# Refining a Minibinder Against a CinA C-Terminal Domain

The target is a bacterial CinA C-terminal domain-containing protein.

Target sequence: MSKATIPEIHKAATMAVIVVTGGGAQAVADLLAVPGASRTVLEALVPYSDTSLTEFLGASPAQAVSIETAAALAQAAYRRATTLREHDAVPVIGLACTATLVTDRPKKGDHRAHIGLSTKEWTRVYSLTLRKGARDRQAEERLVSDLLLRICAEGCGVRPEGSLPLLPNEHVAIDER

Starting binder: MRIIFGNEGLTPEELEAYRRVVFPDAFYRITADELRRRFPDEDTHVVPADMFRRMLAAYRAERAR

A model of the two together, with the target as the first chain:
Amino acid sequence: MSKATIPEIHKAATMAVIVVTGGGAQAVADLLAVPGASRTVLEALVPYSDTSLTEFLGASPAQAVSIETAAALAQAAYRRATTLREHDAVPVIGLACTATLVTDRPKKGDHRAHIGLSTKEWTRVYSLTLRKGARDRQAEERLVSDLLLRICAEGCGVRPEGSLPLLPNEHVAIDER
Amino acid sequence: MRIIFGNEGLTPEELEAYRRVVFPDAFYRITADELRRRFPDEDTHVVPADMFRRMLAAYRAERAR
């Protein structure tokens, strides 16, 4: 993620509730580390336990890491943002990430991330399936967080700069509505 | 609508373009509009390399205006 993009996100005056679990927490830290974050971040949450995730959603998801859960998290984050903004004219988004990344032992399923973006008009989920074994945990977290920052920029009307260093056959999928 | 952007068969230069453009809203919308026009009865699409090249060219033309 270009260092110049986060200052532009803060200047855009769109505010966000951001919810991350399983991956993407570095994006929250990156946003908060740049002066002006109070113009962007209404609230950031890491509902990491199953109980916390269920309480945030108001229901137990069938799968914690799925397109459906990412959409539900983004929509809940959007609704939260509408209650936290100071007045109705402030544009807000809900931004969410749920992910399965490198752990201390191999898993059967893919390493993957689903990032939800919810606006007044639509909800979209960006999905990335990662090549297992190509990166350590820190590198997978960095990649997912860079994607989350790019999607945050899009939600704020800011064109992100730079390149997301995807490997061959690391596909991107987008689901809307 | 679900769009899967495949990257099999891209040259290294095209893969770098993929890394920059598959997430911007403008690229998504150009691609989604073309898919709705060409395949109005389908809800899930895989975009192969040749379509990616055409959408990339269209996207760049839009940005150059």
């Amino acid at each position: 993620m270009s260092k110049a993009t986060i200052p532009e996100i803060h200047k855009a005056a769109t505010m966000a509730v951001i919810v991350v679990t399983g991956g993407g927490a570095q994006a929250v830290a990156d946003l908060l580390a740049v002066p002006g974050a109070s113009r962007t971040v209404l609230e950031a949450l890491v509902p990491y336990s199953d109980t916390s995730l269920t309480e945030f959603l108001g229901a137990s998801p069938a799968q914690a890491v799925s397109i459906e859960t990412a959409a539900a998290l983004a929509q809940a984050a959007y609704r939260r943002a509408t209650t936290l903004r100071e007045h109705d004219a402030v544009p807000v988004i809900g931004l969410a990430c749920t992910a399965t990344l490198v752990t201390d032992r191999p898993k059967k399923g893919d390493h993957r991330a689903h990032i939800g973006l919810s606006t007044k008009e639509w909800t979209r989920v960006y999905s990335l399936t990662l090549r297992k074994g190509a990166r350590d945990r820190q590198a997978e977290e960095r990649l997912v967080s860079d994607l989350l920052l790019r999607i945050c920029a899009e939600g704020c009307g800011v064109r992100p700069e730079g390149s997301l260093p995807l490997l061959p056959n690391e596909h991107v999928a987008i689901d809307e509505r | 609508m679900r769009i899967i952007f495949g990257n099999e068969g891209l040259t290294p230069e095209e893969l770098e373009a993929y890394r920059r453009v598959v997430f911007p809203d403008a690229f998504y919308r150009i691609t989604a509009d073309e898919l709705r026009r060409r395949f109005p009865d389908e809800d899930t699409h895989v975009v192969p390399a040749d379509m990616f090249r055409r959408m990339l060219a269209a996207y760049r033309a839009e940005r150059a205006r």

Nothing here is measured: the structures are computed, and each effect is a prediction made by comparing how a structure prediction model judges the interfaces.

## Helix 1 and helix 3

The starting binder is the first incumbent, and candidate 1 makes two changes to it: E to F at position 8 and R to V at position 19. E8 sits in a loop, only lightly near the target's N169 and H171. R19, in helix 1, does more. Its backbone hydrogen-bonds the backbone of the target's L164, its side chain hydrogen-bonds the backbone of L166, and it lies against both leucines. Predicted effect of the pair on target engagement: strongly reduced relative to the incumbent. The variant has no trustworthy modelled placement, so its new contacts can't be read. Valine cannot replace arginine's side-chain hydrogen bond, which may explain part of the loss. The incumbent stays.

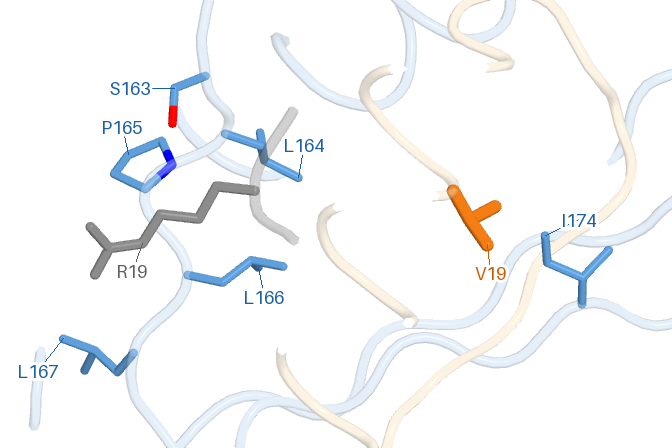
Close-up of R19V, with the old side chain in gray, the new one in orange and target residues including L164, P165 and L166 in blue. Only one of the repeated predictions is pictured each time, with dashes for its possible hydrogen bonds; the discussion ignores those that don't recur across predictions.

Candidate 2 moves to helix 3, with Y to W at position 59 and R to Y at position 63. Y59 has no steady contact with the target, while R63 sits near the target's R159, which carries the same positive charge. Together these changes are likely neutral for binding, by prediction. W59 only grazes R159, and Y63 touches nothing steadily, so little seems to be gained or lost. Neither change is kept.

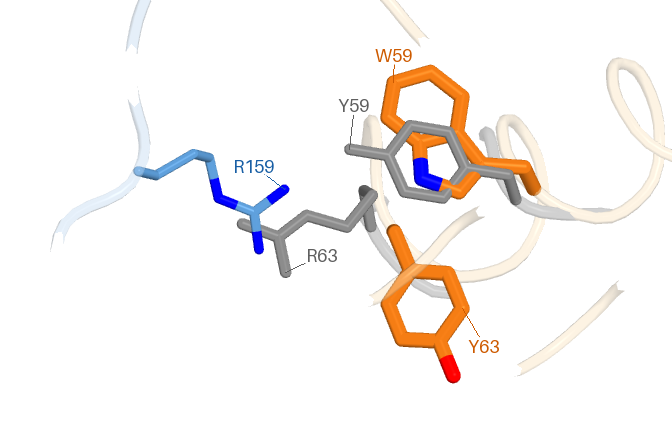
Close-up of Y59W and R63Y near the target's R159.

Candidate 3 returns to R19, now R to I, and pairs it with Y to V at position 59. The old contacts are those already described: R19 holds L164 and L166, and Y59 holds nothing. Once both changes are made, the binder is predicted to grip the target far more loosely than the incumbent does. Again there is no reliable pose to inspect. Isoleucine, like valine, lacks a polar group for the hydrogen bond to L166. The incumbent stays.

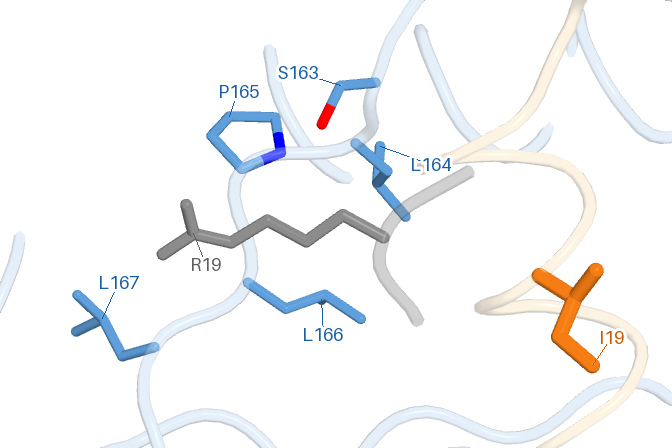
Close-up of R19I beside the target's L164, P165 and L166.

Candidate 4 makes I to V at position 4, in strand 1, and Y to W at position 18, in helix 1. I4 lightly touches the target's H171, V172 and A173. Y18 lies against L166, and its side chain hydrogen-bonds the backbone of V172. So here's the deal with this variant: it is predicted to bind the target better. W18 gives up that hydrogen bond but now rests on both L166 and V172, while V4 settles against H171. Tryptophan's broad nonpolar surface plausibly suits these two residues, though the changes aren't separated. Both carry forward into the new incumbent.

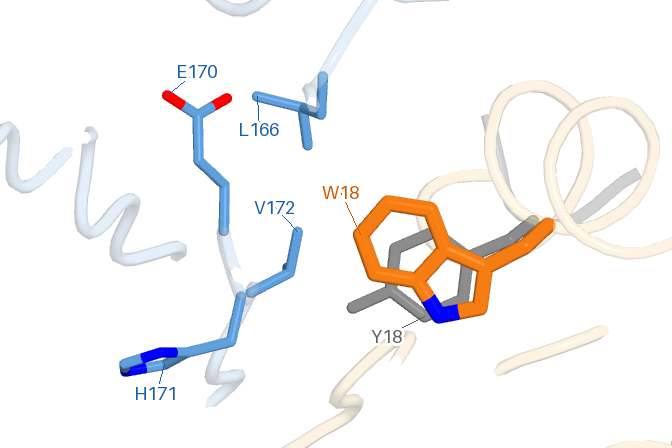
Close-up of Y18W facing the target's L166, E170, H171 and V172.

## Strand 1 and helix 2

Candidate 5 changes M to S at position 1 and N to V at position 7. M1 pairs backbone to backbone with the target's E176 at the end of strand 1. N7, in the loop that follows, lies against P168, and its side chain hydrogen-bonds the backbones of L167, N169 and E170. Carrying both changes, the binder is predicted to bind far worse than the incumbent. No dependable pose remains to show why, but valine cannot make N7's side-chain hydrogen bonds. Both changes are dropped.

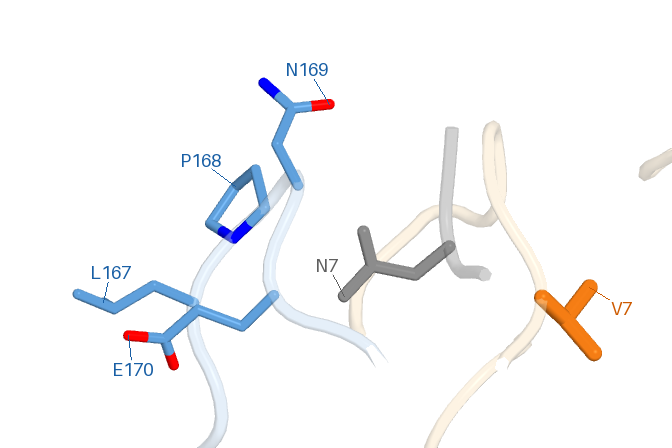
Close-up of N7V beside the target's L167, P168, N169 and E170.

Candidate 6 carries three changes: E to Q at position 16, D to E at position 25 and R to Y at position 29. E16 hydrogen-bonds the target's S163. D25, in helix 2, forms a salt bridge with R124, and its backbone hydrogen-bonds E154, although its charge matches E154's. R29 sits near R124, positive beside positive. Taken by itself, this triple variant may well bind far less tightly than the incumbent, the model predicts. Q16 and Y29 find no steady contact, and E25 only brushes R159. Glutamate keeps the charge but is longer, so it may not fit where aspartate did. The incumbent stays.

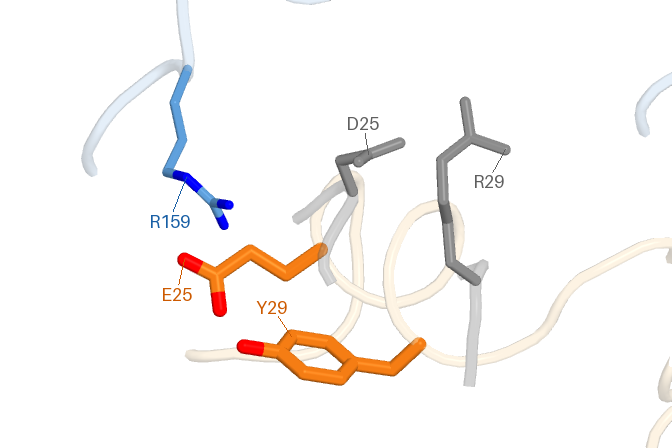
Close-up of D25E and R29Y near the target's R159.

Candidate 7 changes R to E at position 20 and D to P at position 25. R20, in helix 1, lies against the target's G162 and S163; D25 again holds R124 and E154. Predicted effect of the two changes on target engagement: strongly reduced relative to the incumbent. E20 makes only faint contact with R150, G162 and S163, and P25 rests on E154 without the salt bridge. Proline has no charge to offer R124, a likely contributor. Neither change is kept.

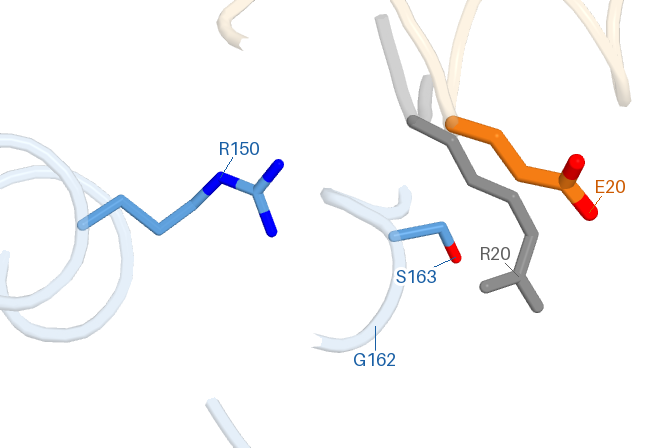
Close-up of R20E near the target's R150, G162 and S163.

Candidate 8 makes R to V at position 2 and F to Q at position 5, both in strand 1. R2 lies against the target's D175 and forms a salt bridge with it. F5 pairs backbone to backbone with V172. The double change is likely, by prediction, to be highly detrimental to binding. The model gives no firm pose, but uncharged valine cannot form the salt bridge to D175. The incumbent stays.

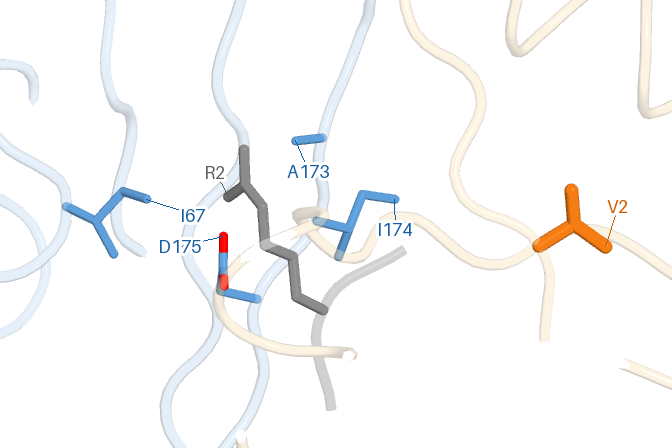
Close-up of R2V near the target's I67, A173, I174 and D175.

## The F23 loop and strand 1

Candidate 9 makes M to F at position 1 and F to Y at position 23. M1 pairs with E176 through its backbone. F23, in the loop after helix 1, nestles among the target's L128, L147, L164, L166 and V172. Once these changes are in place, the binder is predicted to grip the target more loosely than the incumbent does. F1 keeps its backbone pairing. Y23 gains hydrogen bonds to R150 and the backbone of L164, but loses touch with L128, L166 and V172. The added polar group may sit poorly in so nonpolar a spot. Both changes are dropped.

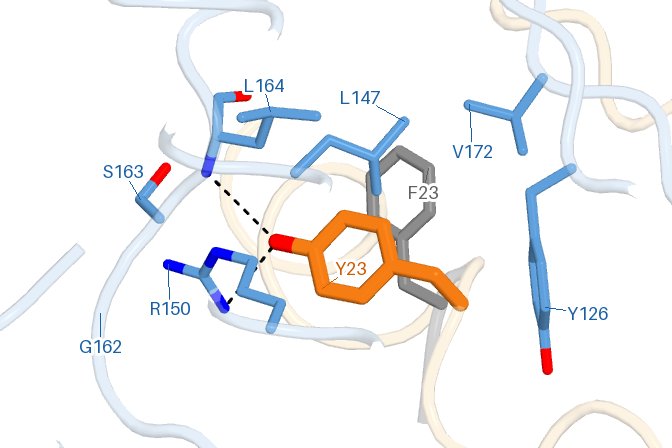
Close-up of F23Y among the target's Y126, L147, R150, L164 and V172.

Candidate 10 pairs R to Y at position 20 with F to M at position 23. The incumbent's R20 lies against G162 and S163, and F23 fills the same leucine-rich spot. So here's the deal with this one: it is predicted to bind the target worse. Y20 keeps both neighbors and adds a backbone hydrogen bond to R150. M23 touches Y126, L147 and V172 but no longer L128, L164 or L166. Methionine lacks phenylalanine's aromatic ring, which may matter here. The incumbent stays.

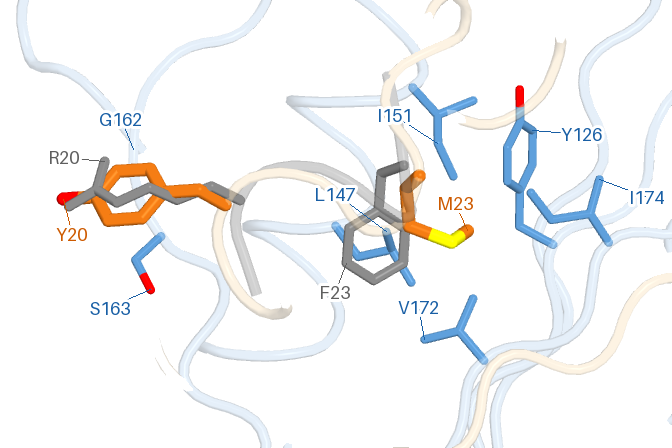
Close-up of R20Y and F23M, with the target's Y126, L147, G162, S163 and V172 among the residues drawn.

Candidate 11 makes F to E at position 5 and R to A at position 63. F5 pairs with V172 through its backbone, and R63 sits near like-charged R159. Carrying this pair, the binder is predicted to bind far worse than the incumbent. With no settled pose, the contacts explain nothing directly; a charged side chain near nonpolar V172 and I174 is a plausible problem. Neither change is kept.

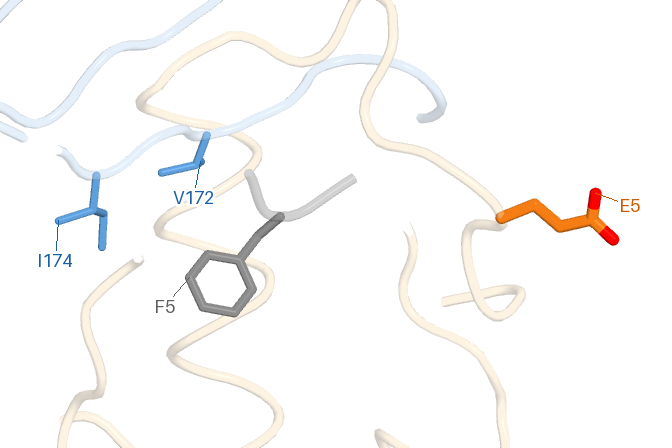
Close-up of F5E beside the target's V172 and I174.

Candidate 12 makes I to M at position 3 and F to M at position 23. I3 pairs backbone to backbone with the target's I174, and F23 occupies its leucine-rich spot. Taken by itself, the double variant may well bind far less tightly than the incumbent, by prediction. M3 keeps the backbone pairing, while M23 retains only L147 and V172. The missing aromatic ring may again count, but I3M's share is unresolved. The incumbent stays.

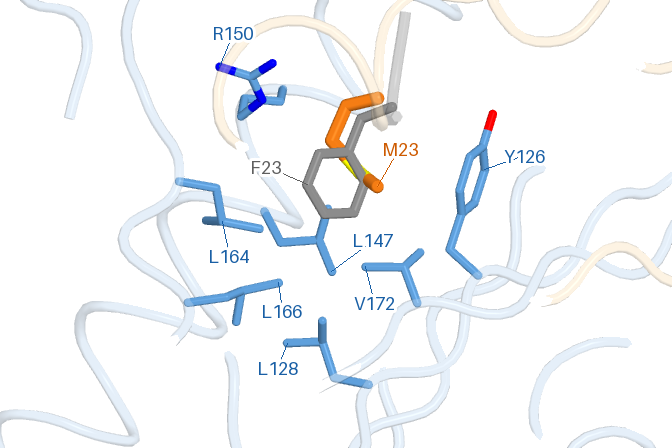
Close-up of F23M among the target's L128, L147, L164, L166 and V172.

Candidate 13 makes F to M at position 5 and R to W at position 19. F5 pairs with V172; R19 pairs with L164, lies against L164 and P165, and reaches the backbone of L166. Predicted effect of this pair on target engagement: strongly reduced relative to the incumbent. The pose is too uncertain to read. Tryptophan is large but uncharged, so size alone may not replace arginine here. Both changes are dropped.

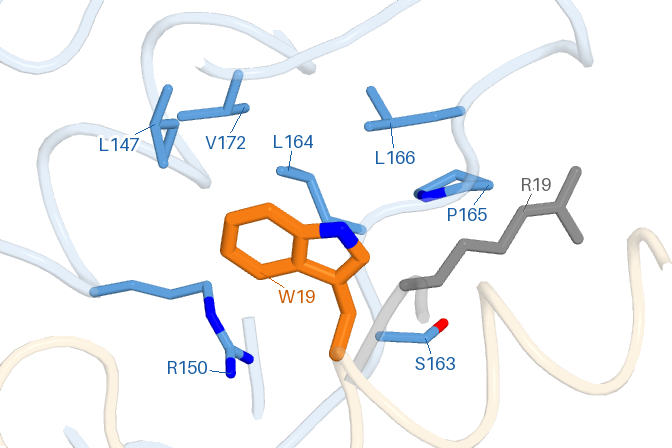
Close-up of R19W near the target's S163, L164, P165 and L166.

## Helix 1, strand 1 and the outer loops

Candidate 14 makes L to F at position 15, P to A at position 24 and R to L at position 63. L15, in helix 1, lies against the target's P168. P24 lightly touches E154, and R63 still sits near R159. The three changes are likely, by prediction, to be beneficial for binding. F15 now covers L167 as well as P168, A24 behaves as P24 did, and L63 only skims R159. A larger nonpolar side chain at 15 and the removal of like charge at 63 both make sense, but credit can't be divided. All three carry forward.

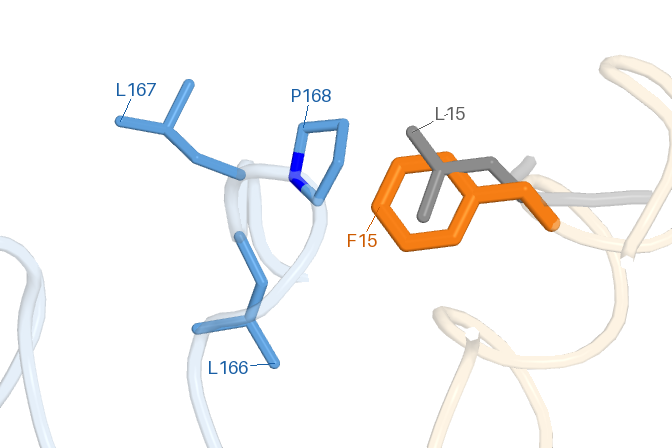
Close-up of L15F against the target's L166, L167 and P168.

Candidate 15 makes R to N at position 2, E to R at position 8 and R to Y at position 20. R2 holds D175 by a salt bridge, E8 is only loosely near N169, and R20 now lies against S163 alone. Once all three are made, the binder is predicted to grip the target far more loosely than the incumbent does. No believable pose results. Asparagine, like valine, has no positive charge for D175, a likely part of the loss. The incumbent stays.

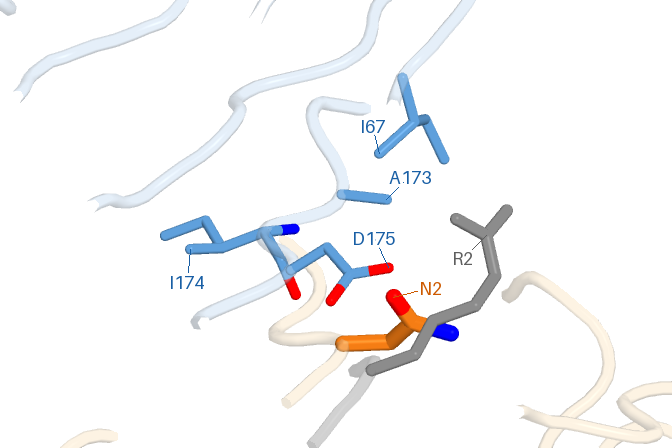
Close-up of R2N near the target's I67, A173, I174 and D175.

Candidate 16 places leucine at two strand positions, I to L at position 3 and F to L at position 5. I3 pairs with I174 through its backbone; F5 pairs with V172 and also lies against I174. So here's the deal with this double change: it is predicted to bind the target about the same. Both backbone pairings survive, though L5 loses its contact with I174. Leucine is nonpolar too, which may be why the strand tolerates it. Neither change is kept.

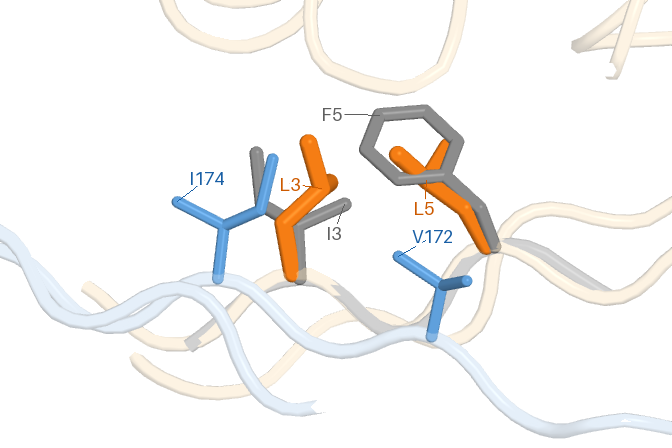
Close-up of I3L and F5L beside the target's V172 and I174.

Candidate 17 makes R to F at position 19, R to E at position 20 and Y to F at position 28. In the incumbent, R19 lies against P165 and R20 against S163. Y28, in helix 2, lies against R124, I174 and E176 and hydrogen-bonds E176. Carrying these changes, the binder is predicted to bind far worse than the incumbent. F19 reaches L164 and L166, E20 only grazes R150 and G162, and F28 keeps its neighbors without the hydrogen bond. Elsewhere, E16 loses its hydrogen bond to S163. The lost polar contacts probably contribute. The incumbent stays.

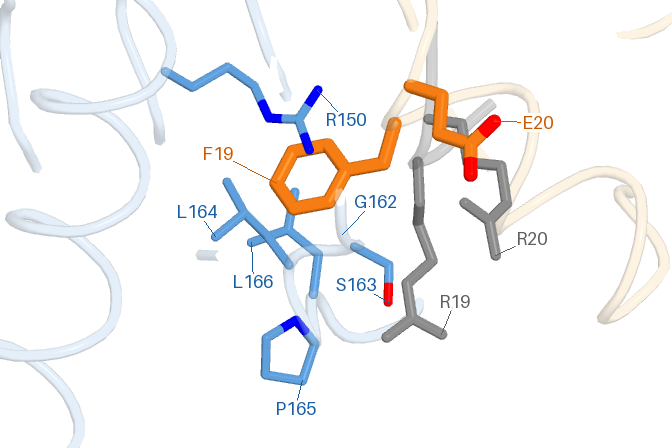
Close-up of R19F and R20E near the target's R150, G162, S163, L164 and L166.

Candidate 18 makes G to S at position 6 and P to D at position 48, both in loops and neither in steady contact with the target. Taken by itself, this pair may well bind more tightly than the incumbent, the model predicts. S6 and D48 still touch nothing steadily. R19 regains contact with L166, but the contacts don't explain how either change would cause that. Both carry forward.

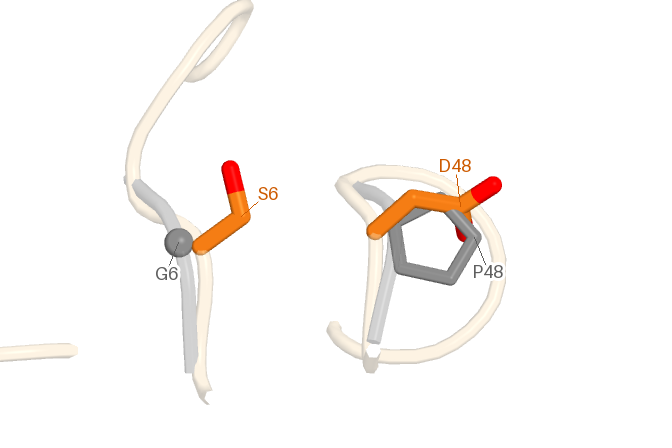
Close-up of G6S and P48D, with no target residue near enough to be drawn.

The last incumbent is the best design overall, predicted to bind far better than the start. It carries I4V, G6S, L15F, Y18W, P24A, P48D and R63L.

Final binder: MRIVFSNEGLTPEEFEAWRRVVFADAFYRITADELRRRFPDEDTHVVDADMFRRMLAAYRAELAR

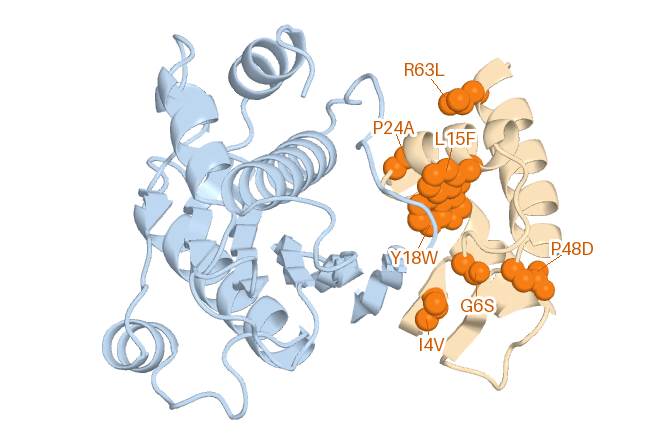
The whole final complex, with the target in pale blue, the binder in pale orange and the side chains that differ from the start as orange spheres.

## What this target wants from a binder

The predictions favor a strand that pairs with the target's V172, I174 and E176. Within it, position 2 seems to need a positive charge for D175, since both uncharged replacements come with large predicted losses. Positions 3 and 5 accept leucine, while glutamine, glutamate and methionine at 5 all appear in much weaker candidates.

On helix 1, broad aromatic side chains at 15 and 18 suit L166, L167, P168 and V172. Position 19 favors arginine: valine, isoleucine, tryptophan and phenylalanine all coincide with large losses. Position 23 favors phenylalanine over tyrosine or methionine.

For polar contacts, keep aspartate at 25 for R124; neither a longer acid nor proline does well. Asparagine at 7, glutamate at 16 and tyrosine at 28 also look worth keeping, on thinner evidence. Avoid adding positive charge near R159, and avoid glutamate at 20. Most of these changes were made in company, so each lesson is a lean rather than a proof.